Designing a minibinder against PqqD

A proline in a loop between two strands is the landmark of this site on PqqD, the peptide chaperone of pyrroloquinoline quinone biosynthesis, here from Acidobacteriota. All structures and binding effects described here were predicted by models, not measured.

Target sequence: MPAPLDESRPRLATGCRWGGTEENRMVLYPEGAIKLHGTGREVLERCDGQRTFGELIAELQKEFGTTDPEKIRGDISGFLEQLQRRRIVDY

Starting minibinder, 79 residues: SYDLKAIAIKLAKIFLENLKEANKEGGINDEEELREFMEFQLDSFKERILKPLGLSDEEIEEVKKYYFEAVDYLVKNDQ

Predicted complex (target, then binder):
């Protein structure tokens, strides 16, 4: 199970790029494109290859104000895992 | 030694398959997004296919011109 480790540094995978307008952001990848908004967009904007997954989680837990920090961590981890399997994110 | 138009047509058909996949993702909904996705796909094809085939810069530019023409034709006639 390839969930991100806290010390990993997620980034857009090689060959992927941000696209779209500020109101209608997407990620372009070799086999397609995905539209991003809400929490998914917030997560991917922080996948800069510089901050760790642990830092990314802490920032988002603080920003969204969390009553269930493990659910938020699980949801973000699952989202990144899905994107990693599609070669959109690397960690 | 390569048939540049035939290559461009094959790439345009691959782009259309990728466009169908993108549309399943809620994907490409207007002309600006379509052009952006087309150009991105072409850049990816250039690095992953055309350069490894050994095409010169001039041959790559010719393939790009045929690619845009082929996509336009196929989109208008396949949709």
């Amino acid at each position: 199970m390839p969930a991100p480790l806290d010390e990993s540094r997620p980034r857009l995978a090689t060959g992927c790029r941000w696209g779209g307008t500020e109101e209608n952001r997407m990620v372009l990848y070799p086999e397609g494109a995905i539209k991003l908004h809400g929490t998914g967009r917030e997560v991917l904007e922080r996948c800069d290859g510089q901050r760790t997954f642990g830092e990314l989680i802490a920032e988002l837990q603080k920003e969204f104000g969390t009553t269930d920090p493990e659910k938020i961590r699980g949801d973000i981890s699952g989202f990144l895992e899905q994107l990693q399997r599609r070669r959109i994110v690397d960690y | 030694s390569y048939d540049l138009k035939a290559i461009a047509i094959k790439l345009a058909k691959i782009f259309l398959e990728n466009l169908k996949e993108a549309n399943k993702e809620g994907g490409i909904n207007d002309e600006e997004e379509l052009r952006e996705f087309m150009e991105f796909q072409l850049d990816s094809f250039k690095e992953r296919i055309l350069k490894p085939l050994g095409l010169s810069d001039e041959e790559i530019e010719e393939v790009k011109k045929y690619y845009f023409e082929a996509v336009d034709y196929l989109v208008k006639n396949d949709q």

At the start, binder Asn18 and Gln41 hydrogen-bonded to the backbone of that proline, target Pro30. Binder Ala22, Phe37 and Phe40 lay against the neighbouring strands, while binder Glu25, Glu33 and Asp43 formed salt bridges with target Arg86, Lys35 and Arg17, respectively. Every mutation below was made in the binder, on the best design so far.

The first variant combined p.Val71Ala and p.Tyr73Glu, and the modelled interaction got stronger. Both positions lie in helix 3 and had no lasting target contact before or after, so the contacts do not explain the gain. Both mutations were carried forward.

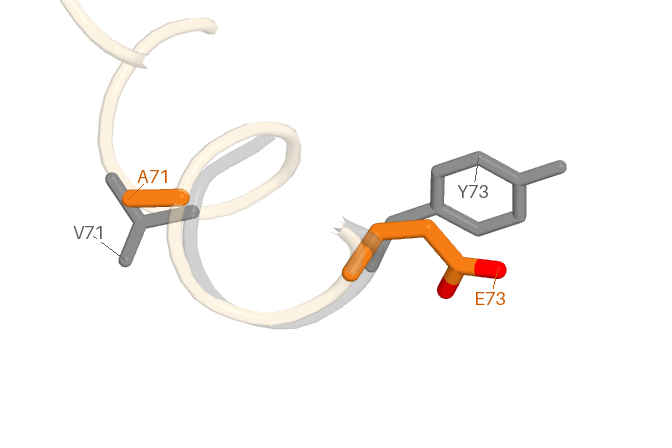
The mutations p.Val71Ala and p.Tyr73Glu, with old side chains gray and new ones orange; target residues, blue in close-ups, are too distant to appear. Here and below, any dashes link polar atoms that lie close in one sampled model; the text counts only contacts that most of the models share.

Together, p.Glu25Leu, p.Ile28Val and p.Glu59Gln were predicted to be tolerated, with no clear gain, and were not kept. In helix 1, Leu25 gave up the salt bridge to target Arg86 but rested against target Tyr29, Ile34 and Arg86 and made a backbone hydrogen bond with target Lys35, perhaps in compensation. The shorter Val28, in the following loop, lost target Met26. Position 59 stayed out of contact.

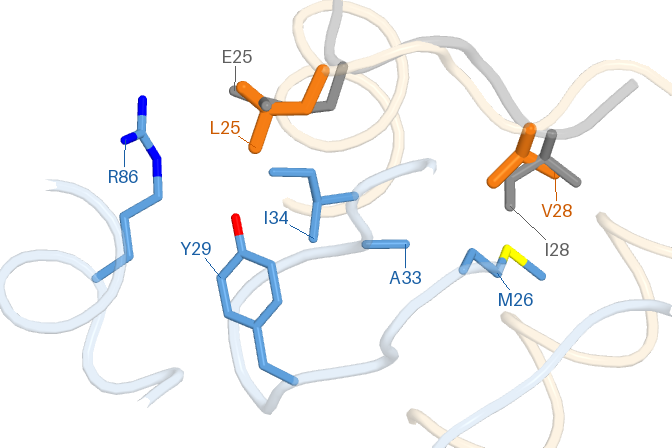
The mutations p.Glu25Leu and p.Ile28Val near target Met26, Tyr29, Ile34 and Arg86.

With p.Glu21Gln, p.Glu25Leu and p.Arg48Gln, the modelled interface deteriorated sharply. This time Leu25 only grazed target Tyr29 and Ala33, so little replaced the salt bridge. Gln21 in helix 1 and Gln48 in helix 2 each lost a faint contact with target Glu31. The variant was dropped.

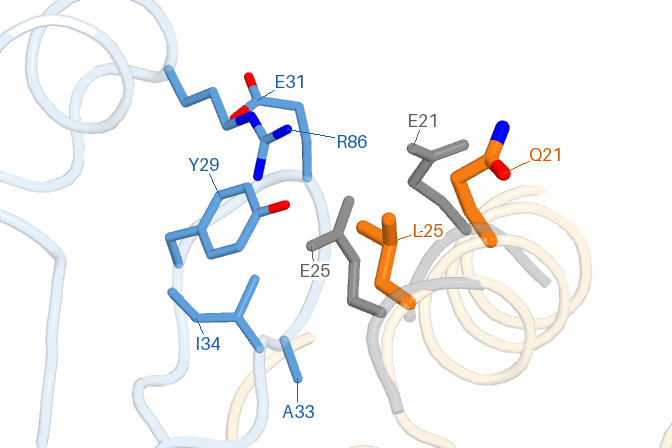
The mutations p.Glu25Leu and p.Glu21Gln near target Tyr29, Glu31, Ile34 and Arg86.

The combination of p.Asn18Ser, p.Phe40Glu and p.Asp43Tyr was predicted to be severely damaging and was discarded. The complex could not be modelled reliably, so only the old contacts offer clues. Phe40, in helix 2, had covered target Arg17, Leu28 and Tyr29, a largely nonpolar surface that probably suits a carboxylate poorly. Serine also shortened a hydrogen-bond partner of target Pro30, and tyrosine removed the charge paired with target Arg17.

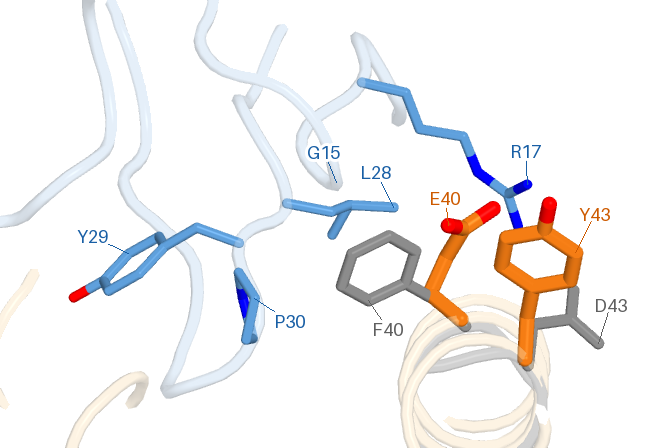
The mutations p.Phe40Glu and p.Asp43Tyr, laid onto the earlier design's pose, near target Arg17, Leu28 and Tyr29.

A variant carrying p.Ile28Phe, p.Glu36Met and p.Phe40Tyr was expected to be a far weaker binder and was set aside. Its position on the target was uncertain. Methionine cannot reproduce the side-chain hydrogen bonding of Glu36, which in helix 2 had engaged the backbone of target Gly20. The larger Phe28 and Tyr40 may also have crowded the strands, but these effects cannot be separated.

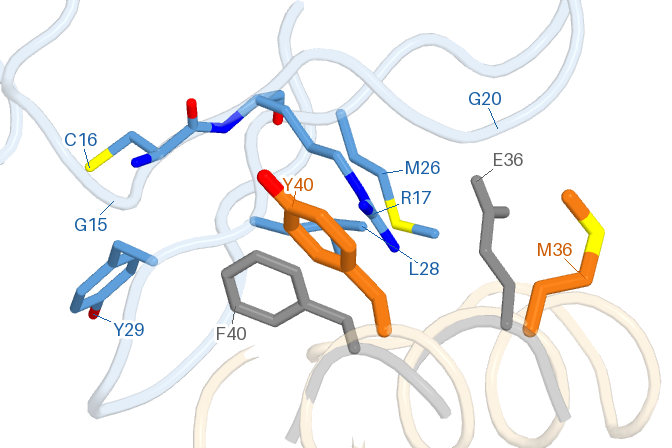
The mutations p.Phe40Tyr and p.Glu36Met, overlaid on the earlier design's pose, near target Arg17, Gly20, Leu28 and Tyr29.

Introducing p.Ser1Met, p.Glu25Leu and p.Lys64Arg was predicted to weaken binding. Leu25 lay against target Arg86 without pairing with its charge and lost target Ile34. Positions 1 and 64 made no stable contact, leaving position 25 the likeliest cause. None was kept.

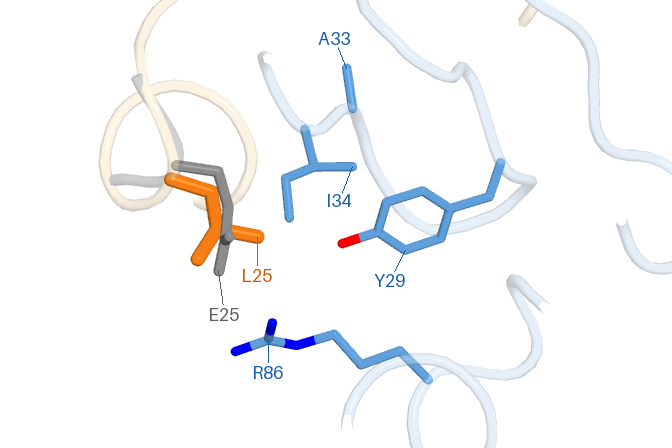
The mutation p.Glu25Leu near target Tyr29, Ile34 and Arg86.

After p.Glu33Trp and p.Gln41Asp, both in helix 2, the modelled interaction got much weaker, and the pair was rejected. No dependable binding arrangement emerged. Tryptophan could not preserve the salt bridge from Glu33 to target Lys35. Aspartate is shorter than glutamine and lacks its hydrogen-bond donor, so it was probably a poor partner for the backbone of target Pro30.

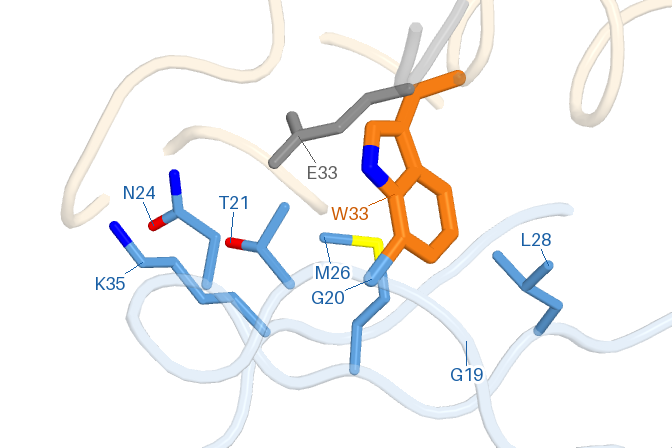
The mutation p.Glu33Trp near target Asn24, Met26 and Lys35.

The mutations p.Glu17Lys, p.Glu21Asn and p.Asn29Glu were together predicted to be advantageous. Where Glu21 had only brushed target Glu31, Asn21 hydrogen-bonded to that residue's backbone and to target Tyr29. In the loop, Glu29 turned a marginal contact with target Lys35 into a salt bridge and hydrogen-bonded to target Asn24. Binder Glu25 also gained a hydrogen bond to target Tyr29, while position 17 remained out of contact. The richer polar network plausibly explains the gain, and all three mutations were carried forward.

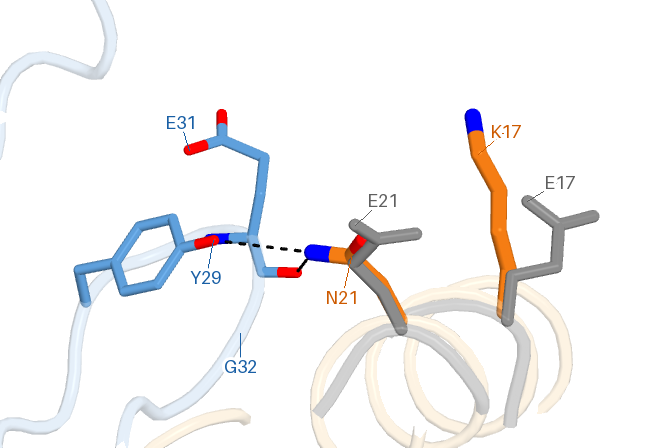
The mutations p.Glu21Asn and p.Glu17Lys near target Tyr29, Glu31 and Gly32.

Pairing p.Glu25Leu with p.Ser56Thr gave what was expected to be a weaker binder, which was not retained. Leu25 sat against target Ile34 and Arg86 and made a backbone hydrogen bond with target Lys35. That apparently fell short now that replacing glutamate cost the hydrogen bond to target Tyr29 as well as the salt bridge. Loop position 56 stayed off the interface.

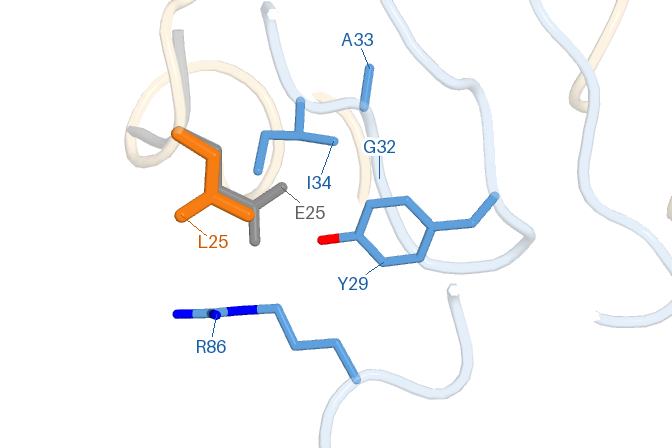
The mutation p.Glu25Leu beside target Tyr29, Ala33, Ile34 and Arg86.

The modelled interface deteriorated with p.Glu25Leu and p.Val75Ile, and both were dropped. Leu25 kept only a nonpolar contact with target Arg86, losing glutamate's polar bonds and target Ile34. Position 75, in helix 3, had no lasting contact either way.

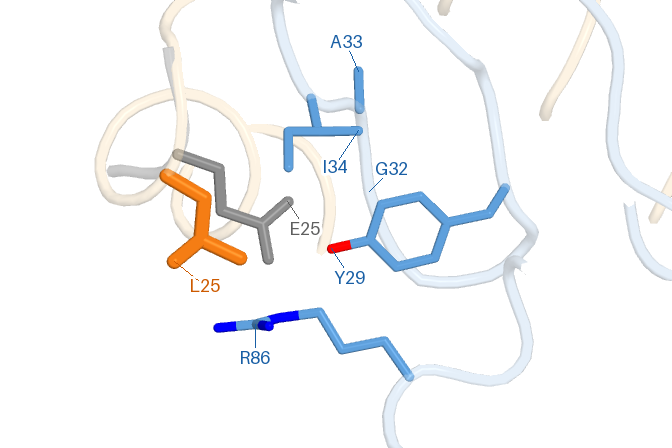
The mutation p.Glu25Leu with target Tyr29, Gly32, Ile34 and Arg86.

Combining p.Glu25Leu, p.Ile28Val and p.Glu69Ala was predicted to be damaging. Leu25 touched only target Ile34, Val28 lost target Met26, and position 69 remained out of contact. Leucine's shifting contacts across variants suggest that it had no settled place here. The best design so far stood.

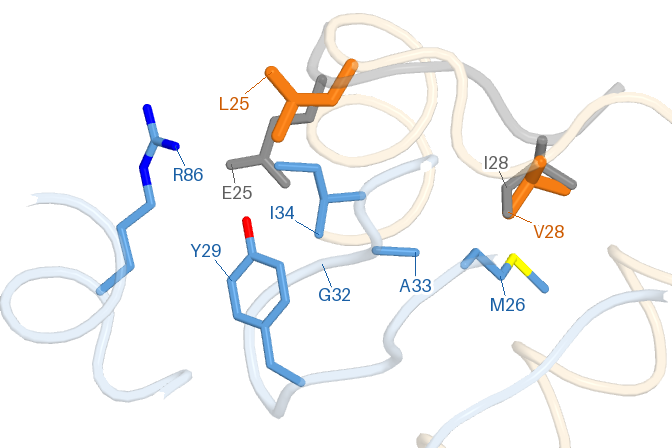
The mutations p.Glu25Leu and p.Ile28Val beside target Met26, Tyr29, Ile34 and Arg86.

Making p.Glu29Val and p.Glu36Lys was predicted to weaken binding greatly, and neither was kept. Val29 lost target Asn24 and Lys35. Lys36 left target Gly19 and Leu28 and merely skimmed target Gly20, probably because an amine cannot accept a backbone hydrogen bond as a carboxylate can. The disruption spread: binder Glu33 lost its salt bridge to target Lys35, and binder Glu25 lost target Ile34.

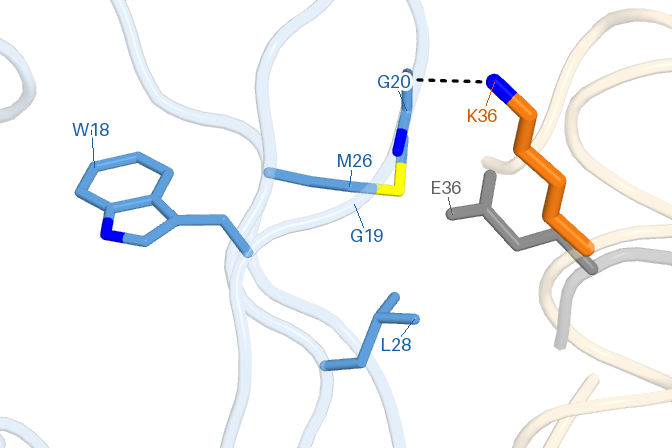
The mutation p.Glu36Lys near target Gly19, Gly20 and Leu28.

With p.Glu25Asp and p.Asp43Gln, the modelled interaction was essentially unchanged, so the best design so far remained. Asp25 kept target Ile34 and the salt bridge to target Arg86, trading the hydrogen bond to target Tyr29 for a backbone one with target Lys35. Gln43 lost the salt bridge to target Arg17, which suggests that this pairing was dispensable, unless Asp25 compensated.

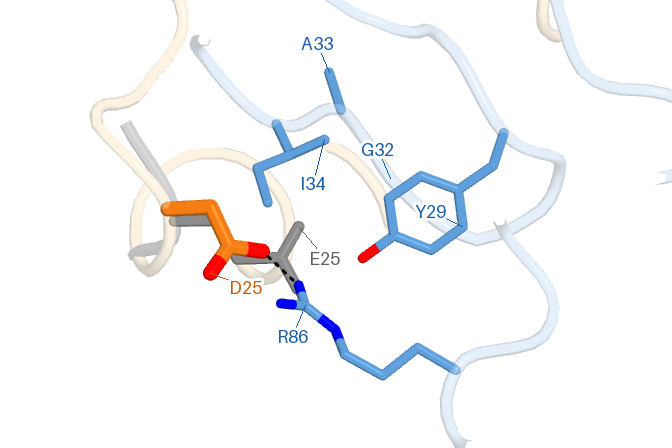
The mutation p.Glu25Asp near target Tyr29, Ile34 and Arg86.

When p.Lys13Pro, p.Leu42Met and p.Lys64Arg were introduced, the modelled interface improved. These positions, in helices 1, 2 and 3, had no stable target contact before or after, though binder Arg48 now settled against target Pro30. A small shift in the helices is conceivable, but proline usually disrupts a helix and the cause is unclear. All three were carried forward.

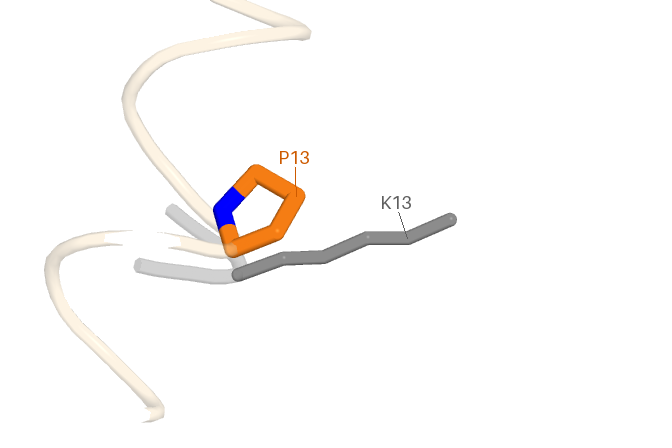
The mutation p.Lys13Pro, with no target residue near enough to be drawn.

The helix 2 mutations p.Glu36Gln, p.Phe37Leu and p.Glu39Ala were predicted to be highly damaging and were discarded. The binder could not be placed with confidence. Phe37 had lain over target Gly32 and Ala33, small residues that leave room for a flat ring, and leucine may have covered them less well. Gln36 removed the charge beside target Gly20, while Glu39 had only grazed target Arg17.

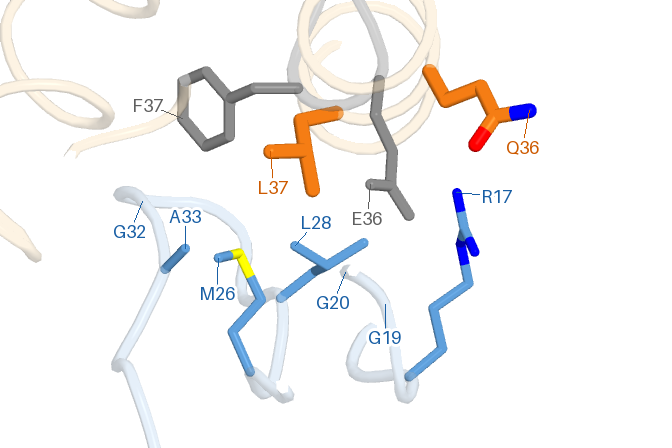
The mutations p.Phe37Leu and p.Glu36Gln near target Gly20, Leu28, Gly32 and Ala33.

With p.Asn18Val and p.Gln41Asn, the modelled interaction got weaker. Both hydrogen bonds to the backbone of target Pro30 disappeared, presumably because valine has no side-chain donor and asparagine was too short. Val18 still touched target Glu31. Binder Asn21 lost its hydrogen bond to target Tyr29, although binder Glu25 gained one to the backbone of target Ala33. The variant was not kept.

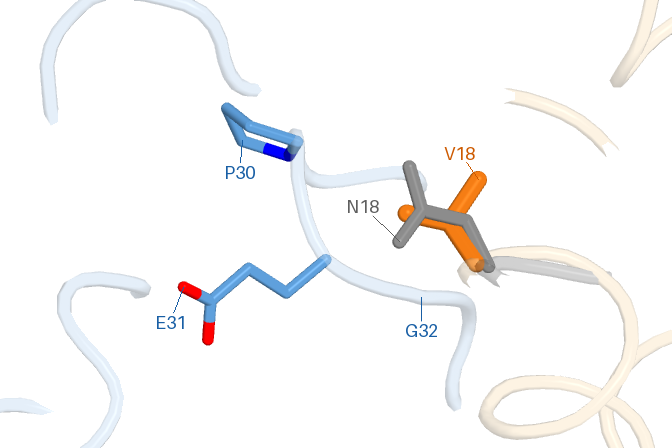
The mutation p.Asn18Val near target Pro30, Glu31 and Gly32.

The best design overall carried p.Lys13Pro, p.Glu17Lys, p.Glu21Asn, p.Asn29Glu, p.Leu42Met, p.Lys64Arg, p.Val71Ala and p.Tyr73Glu. It was expected to be a much stronger binder than the starting design, and its interface was modelled with confidence.

Final sequence: SYDLKAIAIKLAPIFLKNLKNANKEGGIEDEEELREFMEFQMDSFKERILKPLGLSDEEIEEVRKYYFEAADELVKNDQ

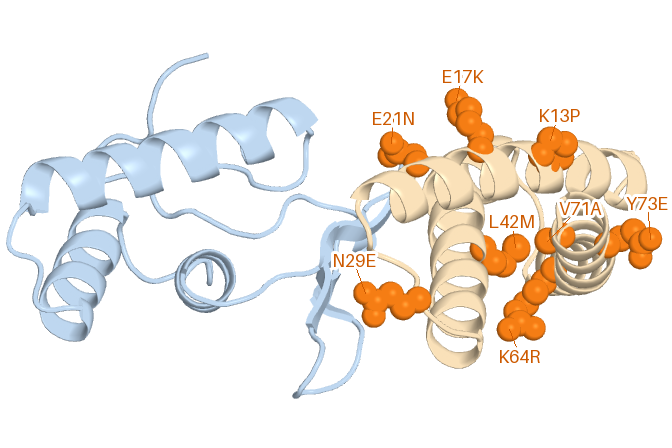
The whole final complex, with the target pale blue, the binder pale orange and side chains that differ from the start as orange spheres.

Since mutations always came in groups, the preferences at individual positions are inferences. Around the target's Pro30 loop, the predictions favor amides that reach the backbone: binder Asn18, Asn21 and Gln41, with Arg48 resting alongside. Over the strands, they favor nonpolar cover from binder Phe37 and Phe40, accompanied by Ala22 and Ile28. They also favor acids: binder Glu25, or aspartate, facing target Arg86, binder Glu29 and Glu33 facing target Lys35, and binder Glu36 beside target Gly20. Binder Asp43 appeared less important. The predictions argue against leucine at binder position 25, which was at best neutral, against shortening the amides at 18 and 41, and against replacing the phenylalanines at 37 and 40 or the glutamates at 29, 33 and 36.